Interviewer: What is the target, and where does the binder sit?

Designer: It is a CoxG family protein from Bradyrhizobium, possibly just one domain of it. The site combines strands and their loops with a neighbouring helical stretch. Every structure and binding outcome here is computed, and none is measured.

Interviewer: The target sequence is: MDLTGSYTIPAKQSAVWAALNDSNILRECIPGCETLSMLSETEFAATILAKIGPLKARFTGRVELSEIDPNNGYRIQGEGSGGVAGFAKGGARVHLRDAGDSTVLTYEIEAQIGGKLAQLGSRLIVGVVKNMAEKFFTTLVSKVSQSPCCG

The starting design, a 65-residue minibinder, is: GVTREEFRRIFRRFYRASVRSGNKEAREIAENMAENLDEYWKKLDEEDKEAIYRFMKSIAEELEQ

A model of the two together, with the target as the first chain:
Amino acid sequence: MDLTGSYTIPAKQSAVWAALNDSNILRECIPGCETLSMLSETEFAATILAKIGPLKARFTGRVELSEIDPNNGYRIQGEGSGGVAGFAKGGARVHLRDAGDSTVLTYEIEAQIGGKLAQLGSRLIVGVVKNMAEKFFTTLVSKVSQSPCCG
Amino acid sequence: GVTREEFRRIFRRFYRASVRSGNKEAREIAENMAENLDEYWKKLDEEDKEAIYRFMKSIAEELEQ
């Protein structure tokens, strides 16, 4: 499934970029994030408890950053295992553009859910991914819009 | 469609299988769902009820192997 979107963030591009690379902010932005650890400058390990309707499934996996253009964007690729329930694979491209006193963030997400979780159907799965993306970016906007003095 | 009693029965089978197999991921799913099973039943539409029924049945069958 593919999901795209954009946000106009009332912050400088460097502040948005810094937030996108701050593991403490990212942990707060990812719904259900239980752990987020840097394995290297470009690789993270994460455990996320995802809510899928009445189900909560814990995914453990790795995410790698590539095509890093400082202040301007990067590509994210990753996969996670939910054990007997299944797995998730996907990627995203994030791009930032200077808009004067604000920054335009655009994203493109590709995700695949496999195993027994795929039996839940595309409608439910797309809804979960969309909700997680919306929560991530609205939280990011909130953090960046308030960060000049307190972080 | 799936009746409430069929849904509860497959959930109990799923839960039992998760415990007997020692599968932590399945047990966590079952335990989290058990807290509000009847409330979720009321909120789900028929397609979601059927999808979740099949999901639980499929996992239970695998764990019972």

Would ordering A51→E + F55→I + E62→R give me a better binder than that?

Designer: No, the prediction is a much worse binder. Originally, binder A51 touches target L120, F55 nestles among target L55, A85, K116, L117 and L120, and E62 forms a salt bridge with target K116. The variant cannot be placed reliably. Lost hydrophobic contact and charge repulsion are both plausible causes.

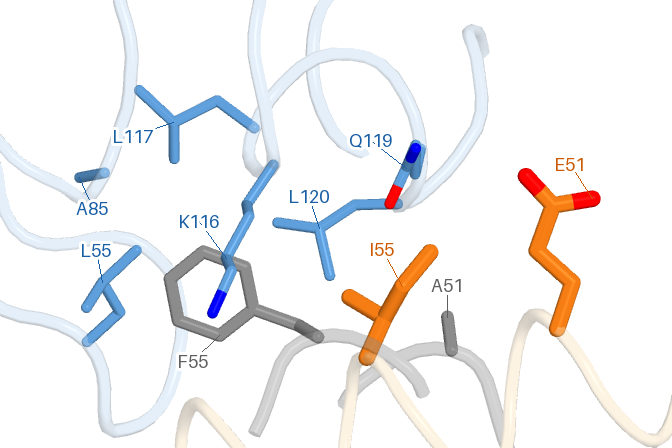
F55→I and A51→E near target L55, K116, L117 and L120, with old side chains gray, new ones orange and target residues blue. Here and below, any dashes link polar atoms that lie close in one sampled model; the description keeps to bonds found in a majority of the models.

Interviewer: Could N32→W + F55→M + S58→W weaken the interaction?

Designer: Yes, it likely weakens it severely. Besides replacing the binder's F55 ring, this puts bulky tryptophans where N32 meets target K56 and S58 hydrogen-bonds to target K116 and Q119. No dependable binding position emerges, so the individual effects are unclear.

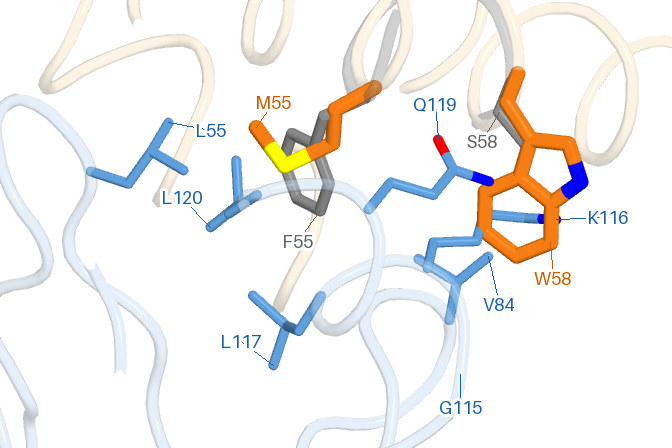
F55→M and S58→W, with the variant laid onto the earlier pose, near target L55, K116, Q119 and L120.

Interviewer: Rank I59→F + L63→V against the current lead, still the starting design.

Designer: The lead is predicted to bind far more strongly. Its I59 rests against target V84 and K116, while its L63 grazes V84. The variant's placement is uncertain. Phenylalanine may be too bulky there, but its effect cannot be separated from the valine's.

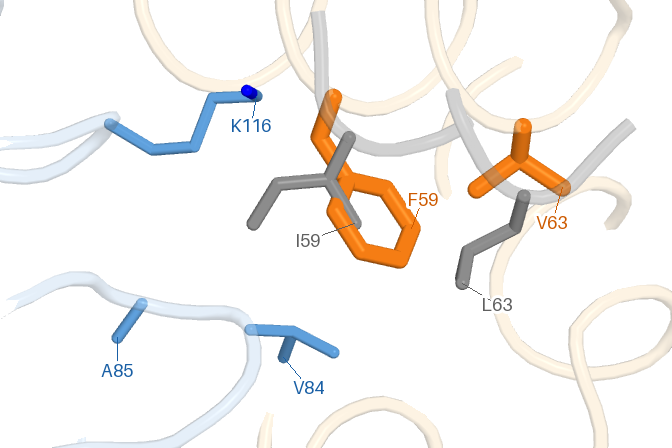
I59→F and L63→V beside target V84, A85 and K116.

Interviewer: Does the Y40→K variant hold on more tightly?

Designer: Seemingly yes, in the model. Lysine, with its long aliphatic stem, keeps the tyrosine's contact with target P54. Elsewhere, binder M33 gains contact with P54, and binder I59 with target A85. The benefit may therefore come from how the neighbours settle. This becomes the current lead.

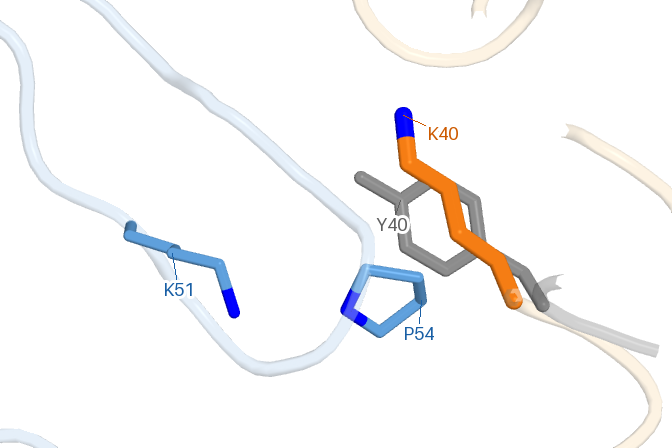
Y40→K beside target K51 and P54.

Interviewer: Is E25→N + A51→G + S58→A likely to be harmful?

Designer: No, it is predicted to help. Binder N25 keeps the glutamate's contact with target G83 and adds a hydrogen bond to the V84 backbone, a natural job for an amide. G51 only skims target Q119 and L120. A58 still touches target K116 but gives up the serine's hydrogen bonds, while binder R54 gains one to the target's Q119 backbone. Some contacts with target A57, V84 and A85 disappear. No edit can be credited alone, and all three carry forward.

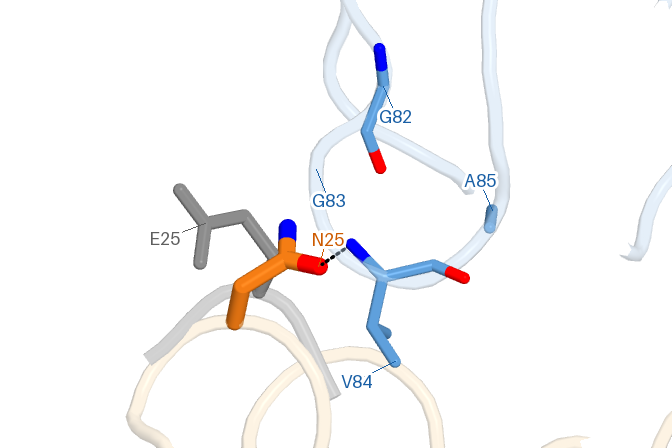
E25→N beside target G82, G83, V84 and A85.

Interviewer: What's the verdict on K40→L + D48→Q + F55→L?

Designer: Unfavourable, with much weaker predicted binding. Binder L40 still meets target P54, though binder M33 no longer does. Neutralising D48 removes its salt bridge to target R123, and leucine at binder position 55 loses target A85. Any of these losses could contribute.

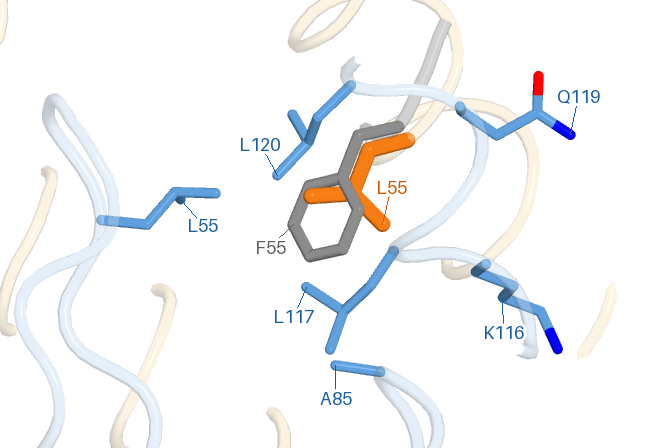
F55→L among target L55, A85, K116, L117 and L120.

Interviewer: Would F55→A alone give me a better binder?

Designer: No, a worse one by prediction. Alanine retains only target L120, giving up target L55, A85, K116 and L117. Binder I52 and L63 pick up other hydrophobic contacts, apparently without compensating. Because this edit stands alone, it is direct evidence that the ring matters in the model.

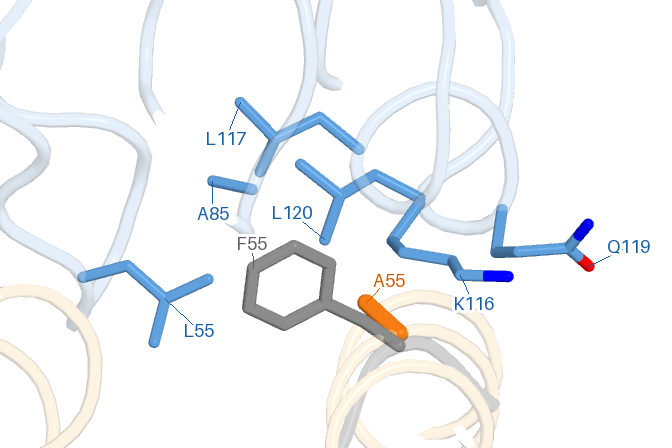
F55→A among target L55, A85, K116, L117 and L120.

Interviewer: Could E47→R + A58→F weaken the interaction?

Designer: Unlikely; predicted binding stays similar. Reversing the charge at binder position 47 loses a salt bridge to target R123, while F58 keeps target K116 and also reaches Q119. The changes may offset each other, or each may matter little. The current lead stays.

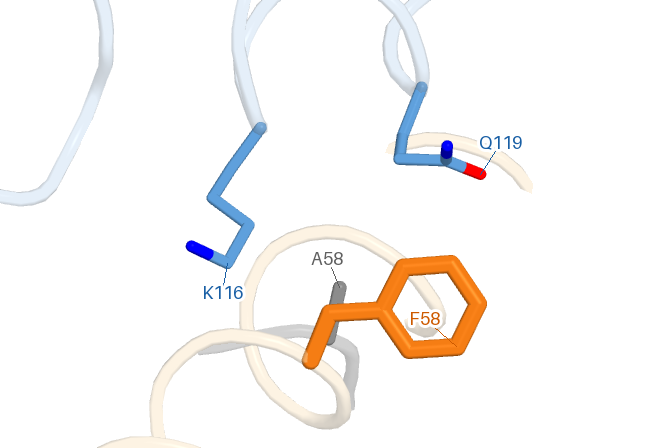
A58→F beside target K116 and Q119.

Interviewer: How does G51→I + F55→I + A58→Q rank against the current lead?

Designer: The lead is expected to bind more strongly. Binder I51 makes fuller contact with target Q119 and L120, and Q58 hydrogen-bonds to Q119. However, I55 loses target L55, A85 and L117, and binder R54 loses its backbone hydrogen bond. I infer that extra contact along the target helix does not replace what the ring supplies.

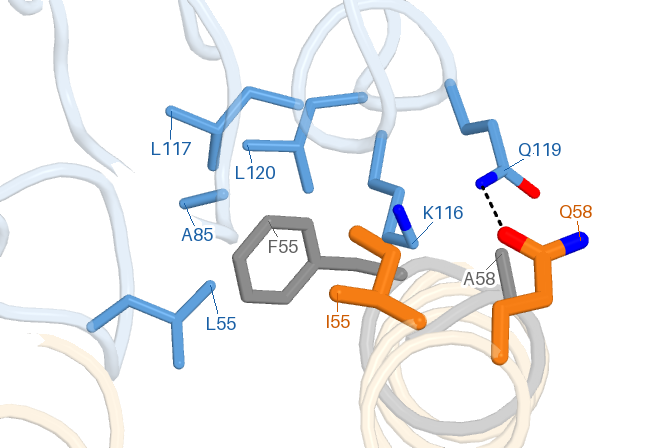
F55→I and A58→Q near target L55, K116, Q119 and L120.

Interviewer: Does N23→D + K40→Y + D45→P tighten the grip?

Designer: Seemingly not; the modelled grip stays similar, so the lead is kept. Binder D23 sits closer to target V84, and Y40 covers target G53 as well as P54. P45 touches target R123 without the aspartate's salt bridge, and binder E47 loses its bridge too. Binder N25 moves its hydrogen bond to the target's G82 backbone. In this combination, returning to tyrosine carries no clear net cost.

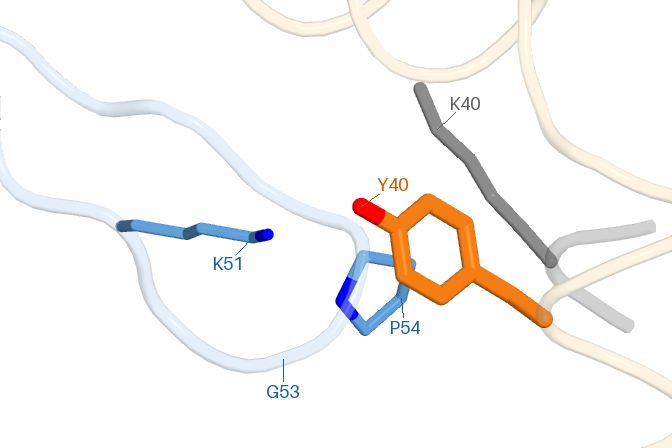
K40→Y beside target K51, G53 and P54.

Interviewer: Is N25→H + I29→W + A58→S likely to harm binding?

Designer: Yes, the predicted harm is large. The binder shifts, and none of the new residues keeps a stable target contact. Binder N25's hold on target G83 and V84 goes, as does A58's on K116. Binder I29 lies just within reach of target L55, K56, V84 and A85, so tryptophan may crowd that space.

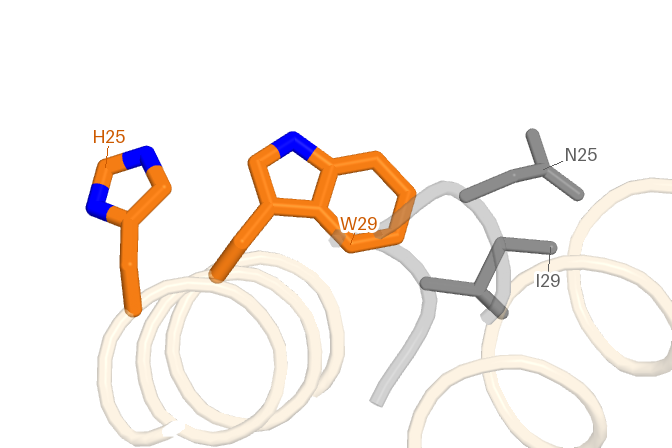
I29→W and N25→H, with the old binder laid onto the new pose and no target residue close enough to draw.

Interviewer: What's the verdict on I29→Q + F55→L?

Designer: Strongly unfavourable in the prediction. Binder Q29 only brushes the target strands, and leucine at 55 again misses target A85. Binder N25 also loses target G83 and its V84 hydrogen bond, while binder I59 trades V84 for A85. A loosened hold around that loop could explain the drop.

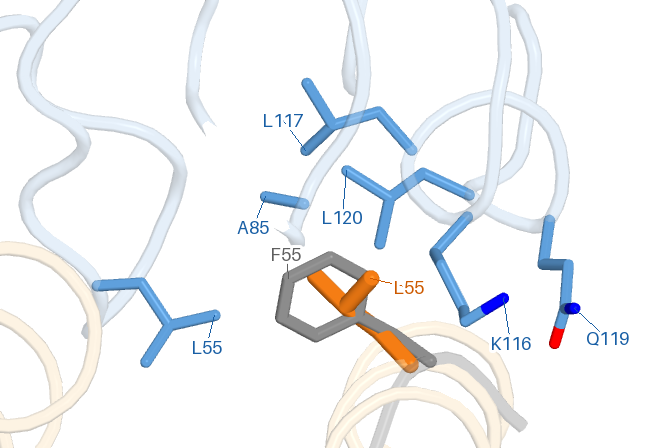
F55→L near target L55, A85, K116, L117 and L120.

Interviewer: Would ordering L44→F + E47→D + F55→L get me a better binder?

Designer: No, a far worse one is expected. Binder F44 adds target G53 to the leucine's P54 contact, but the shorter D47 no longer bridges to target R123. Leucine at binder position 55 loses target A85 and L117. It is the shared edit in several large declines, which makes it suspect, though it never appears alone.

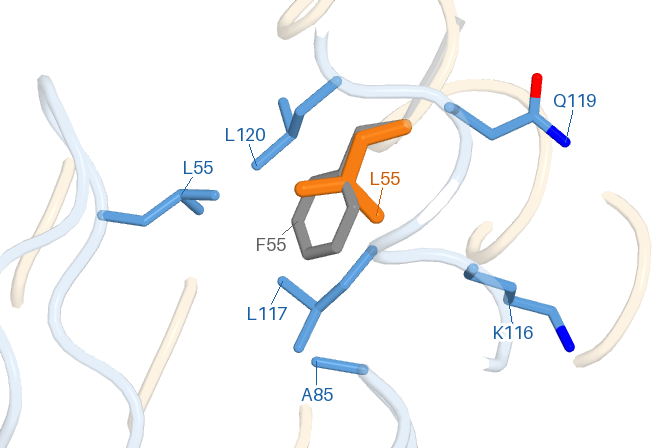
F55→L with target L55, A85, K116, L117 and L120 around it.

Interviewer: Could M33→L + I52→V weaken the interaction?

Designer: Unlikely; the prediction is that it strengthens it. Binder L33 keeps the methionine's contacts with target P54 and L55. V52 retains P54 and, despite being smaller than isoleucine, also meets target L120. Compact, branched side chains may fit this hydrophobic patch more neatly, though the credit belongs to the pair. Both join the current lead.

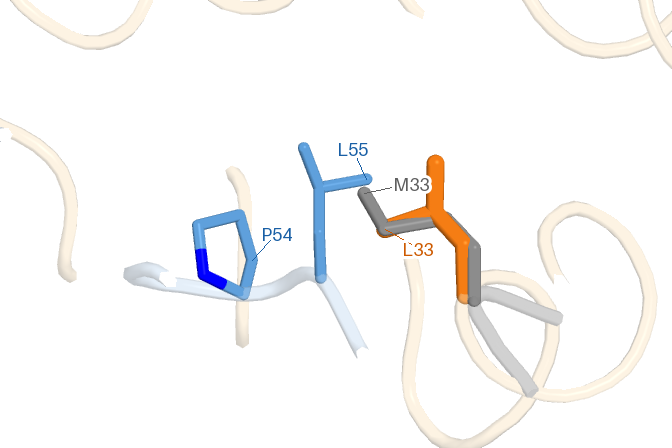
M33→L beside target P54 and L55.

Interviewer: Which binds more strongly, L33→K or the current lead?

Designer: The lead, by a wide predicted margin. Unlike leucine, lysine makes only glancing contact with target P54 and L55. Binder A34, L37 and M56 gain contacts there, but binder N32 loses target K56 and L44 loses P54. With methionine and leucine both accommodated, this isolated edit suggests the position needs a hydrophobic side chain.

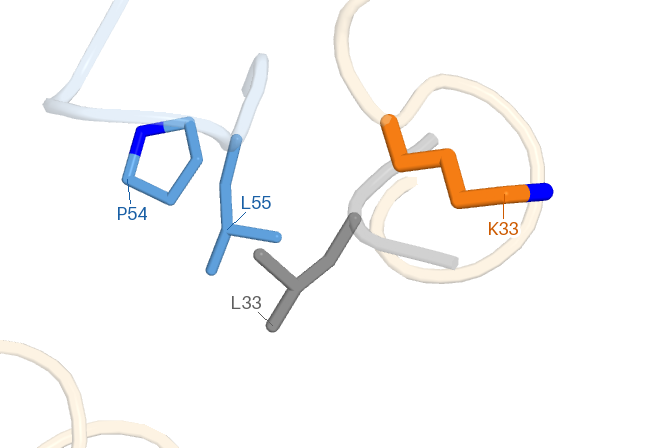
L33→K beside target P54 and L55.

Interviewer: Does the F55→Y variant hold on more tightly?

Designer: Seemingly not; its computed grip is about the same. Tyrosine keeps all the phenylalanine's contacts and adds a hydrogen bond to the target's A85 backbone, while binder N25 switches from target V84 to G82. The ring appears to be what counts, with no net benefit from the hydroxyl. The lead keeps F55.

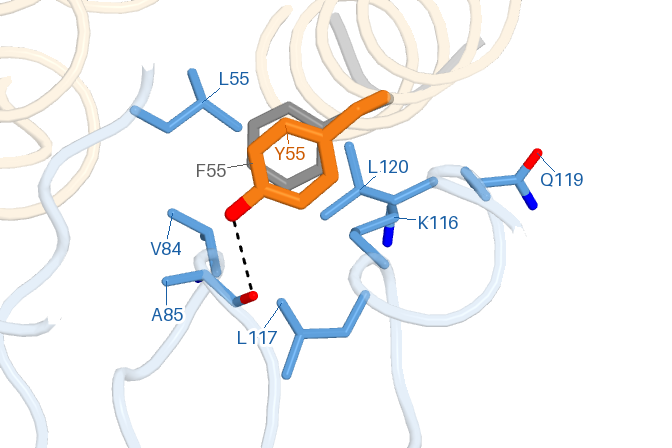
F55→Y among target L55, V84, A85, K116, L117 and L120.

Interviewer: Is R54→Y + A58→S likely to be harmful?

Designer: No, it is predicted to be neutral. Binder Y54 leans against target Q119 in place of the arginine's backbone hydrogen bond, and S58 hydrogen-bonds to Q119 while still touching target K116. Binder D48 loses its bridge to target R123. This edge seems to accept different arrangements, and the lead is unchanged.

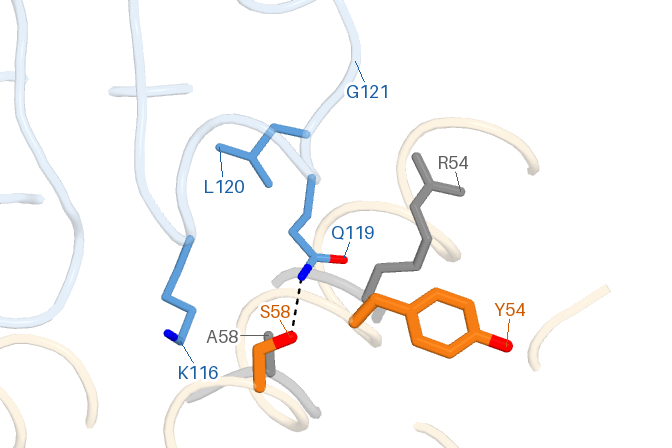
A58→S and R54→Y near target K116, Q119, L120 and G121.

Interviewer: And the verdict on N25→E + N32→D + I59→W?

Designer: Unfavourable, with far weaker modelled binding. The binder adopts a different position, and the edited residues lose their respective holds on the target's V84 backbone, on K56, and on V84 and K116. Glutamate at 25 is compatible with the starting pose, so the other edits are more suspect, particularly another large ring at 59.

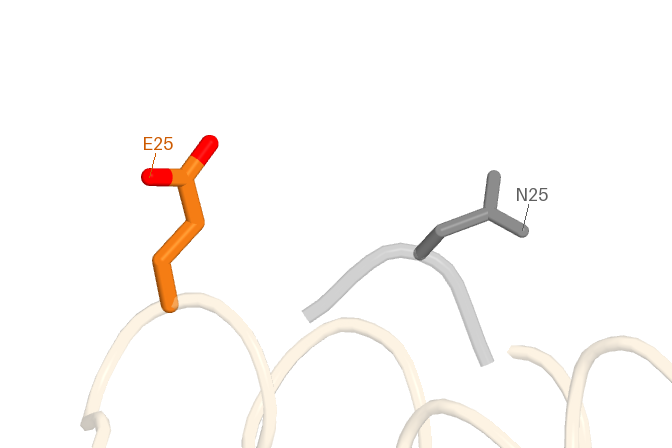
N25→E, with the old binder laid onto the new pose and no target residue near enough to draw.

Interviewer: Which design is best overall?

Designer: The one carrying E25→N + M33→L + Y40→K + A51→G + I52→V + S58→A. Its predicted binding is far better than the starting design's, and its interface is modelled with confidence.

Its sequence is: GVTREEFRRIFRRFYRASVRSGNKNAREIAENLAENLDEKWKKLDEEDKEGVYRFMKAIAEELEQ

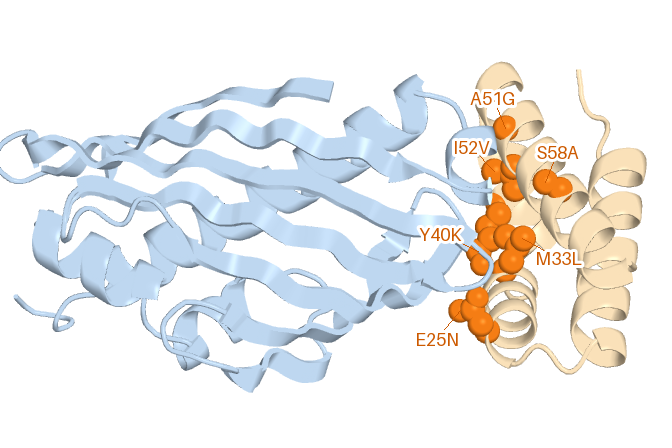
The whole final complex, with the target pale blue, the binder pale orange and side chains that differ from the start as orange spheres.

Interviewer: So what does this target want from a binder?

Designer: The predictions favor a well-fitted hydrophobic centre. Binder position 55 wants phenylalanine or tyrosine, spanning target L55, A85, K116, L117 and L120. Position 33 wants a hydrophobic residue such as leucine against target P54 and L55. Binder V52, L44 and K40 also surround target P54, while I59 covers target V84 and K116.

Around that centre, the favored design has N25 hydrogen-bonding to the target's V84 backbone and N32 against target K56. Its acidic residues meet the target's positive charges: E28 with R58, E62 with K116, and D45, E47 and D48 with R123. The bridges from 45, 47 and 48 can each be lost in some combinations without a net predicted cost, and binder positions 54 and 58 accept varied side chains.

The clearest things to avoid are removing the ring at 55 and putting lysine at 33. Large aromatics at 29 or 59 also look risky, though that evidence comes only from combined edits.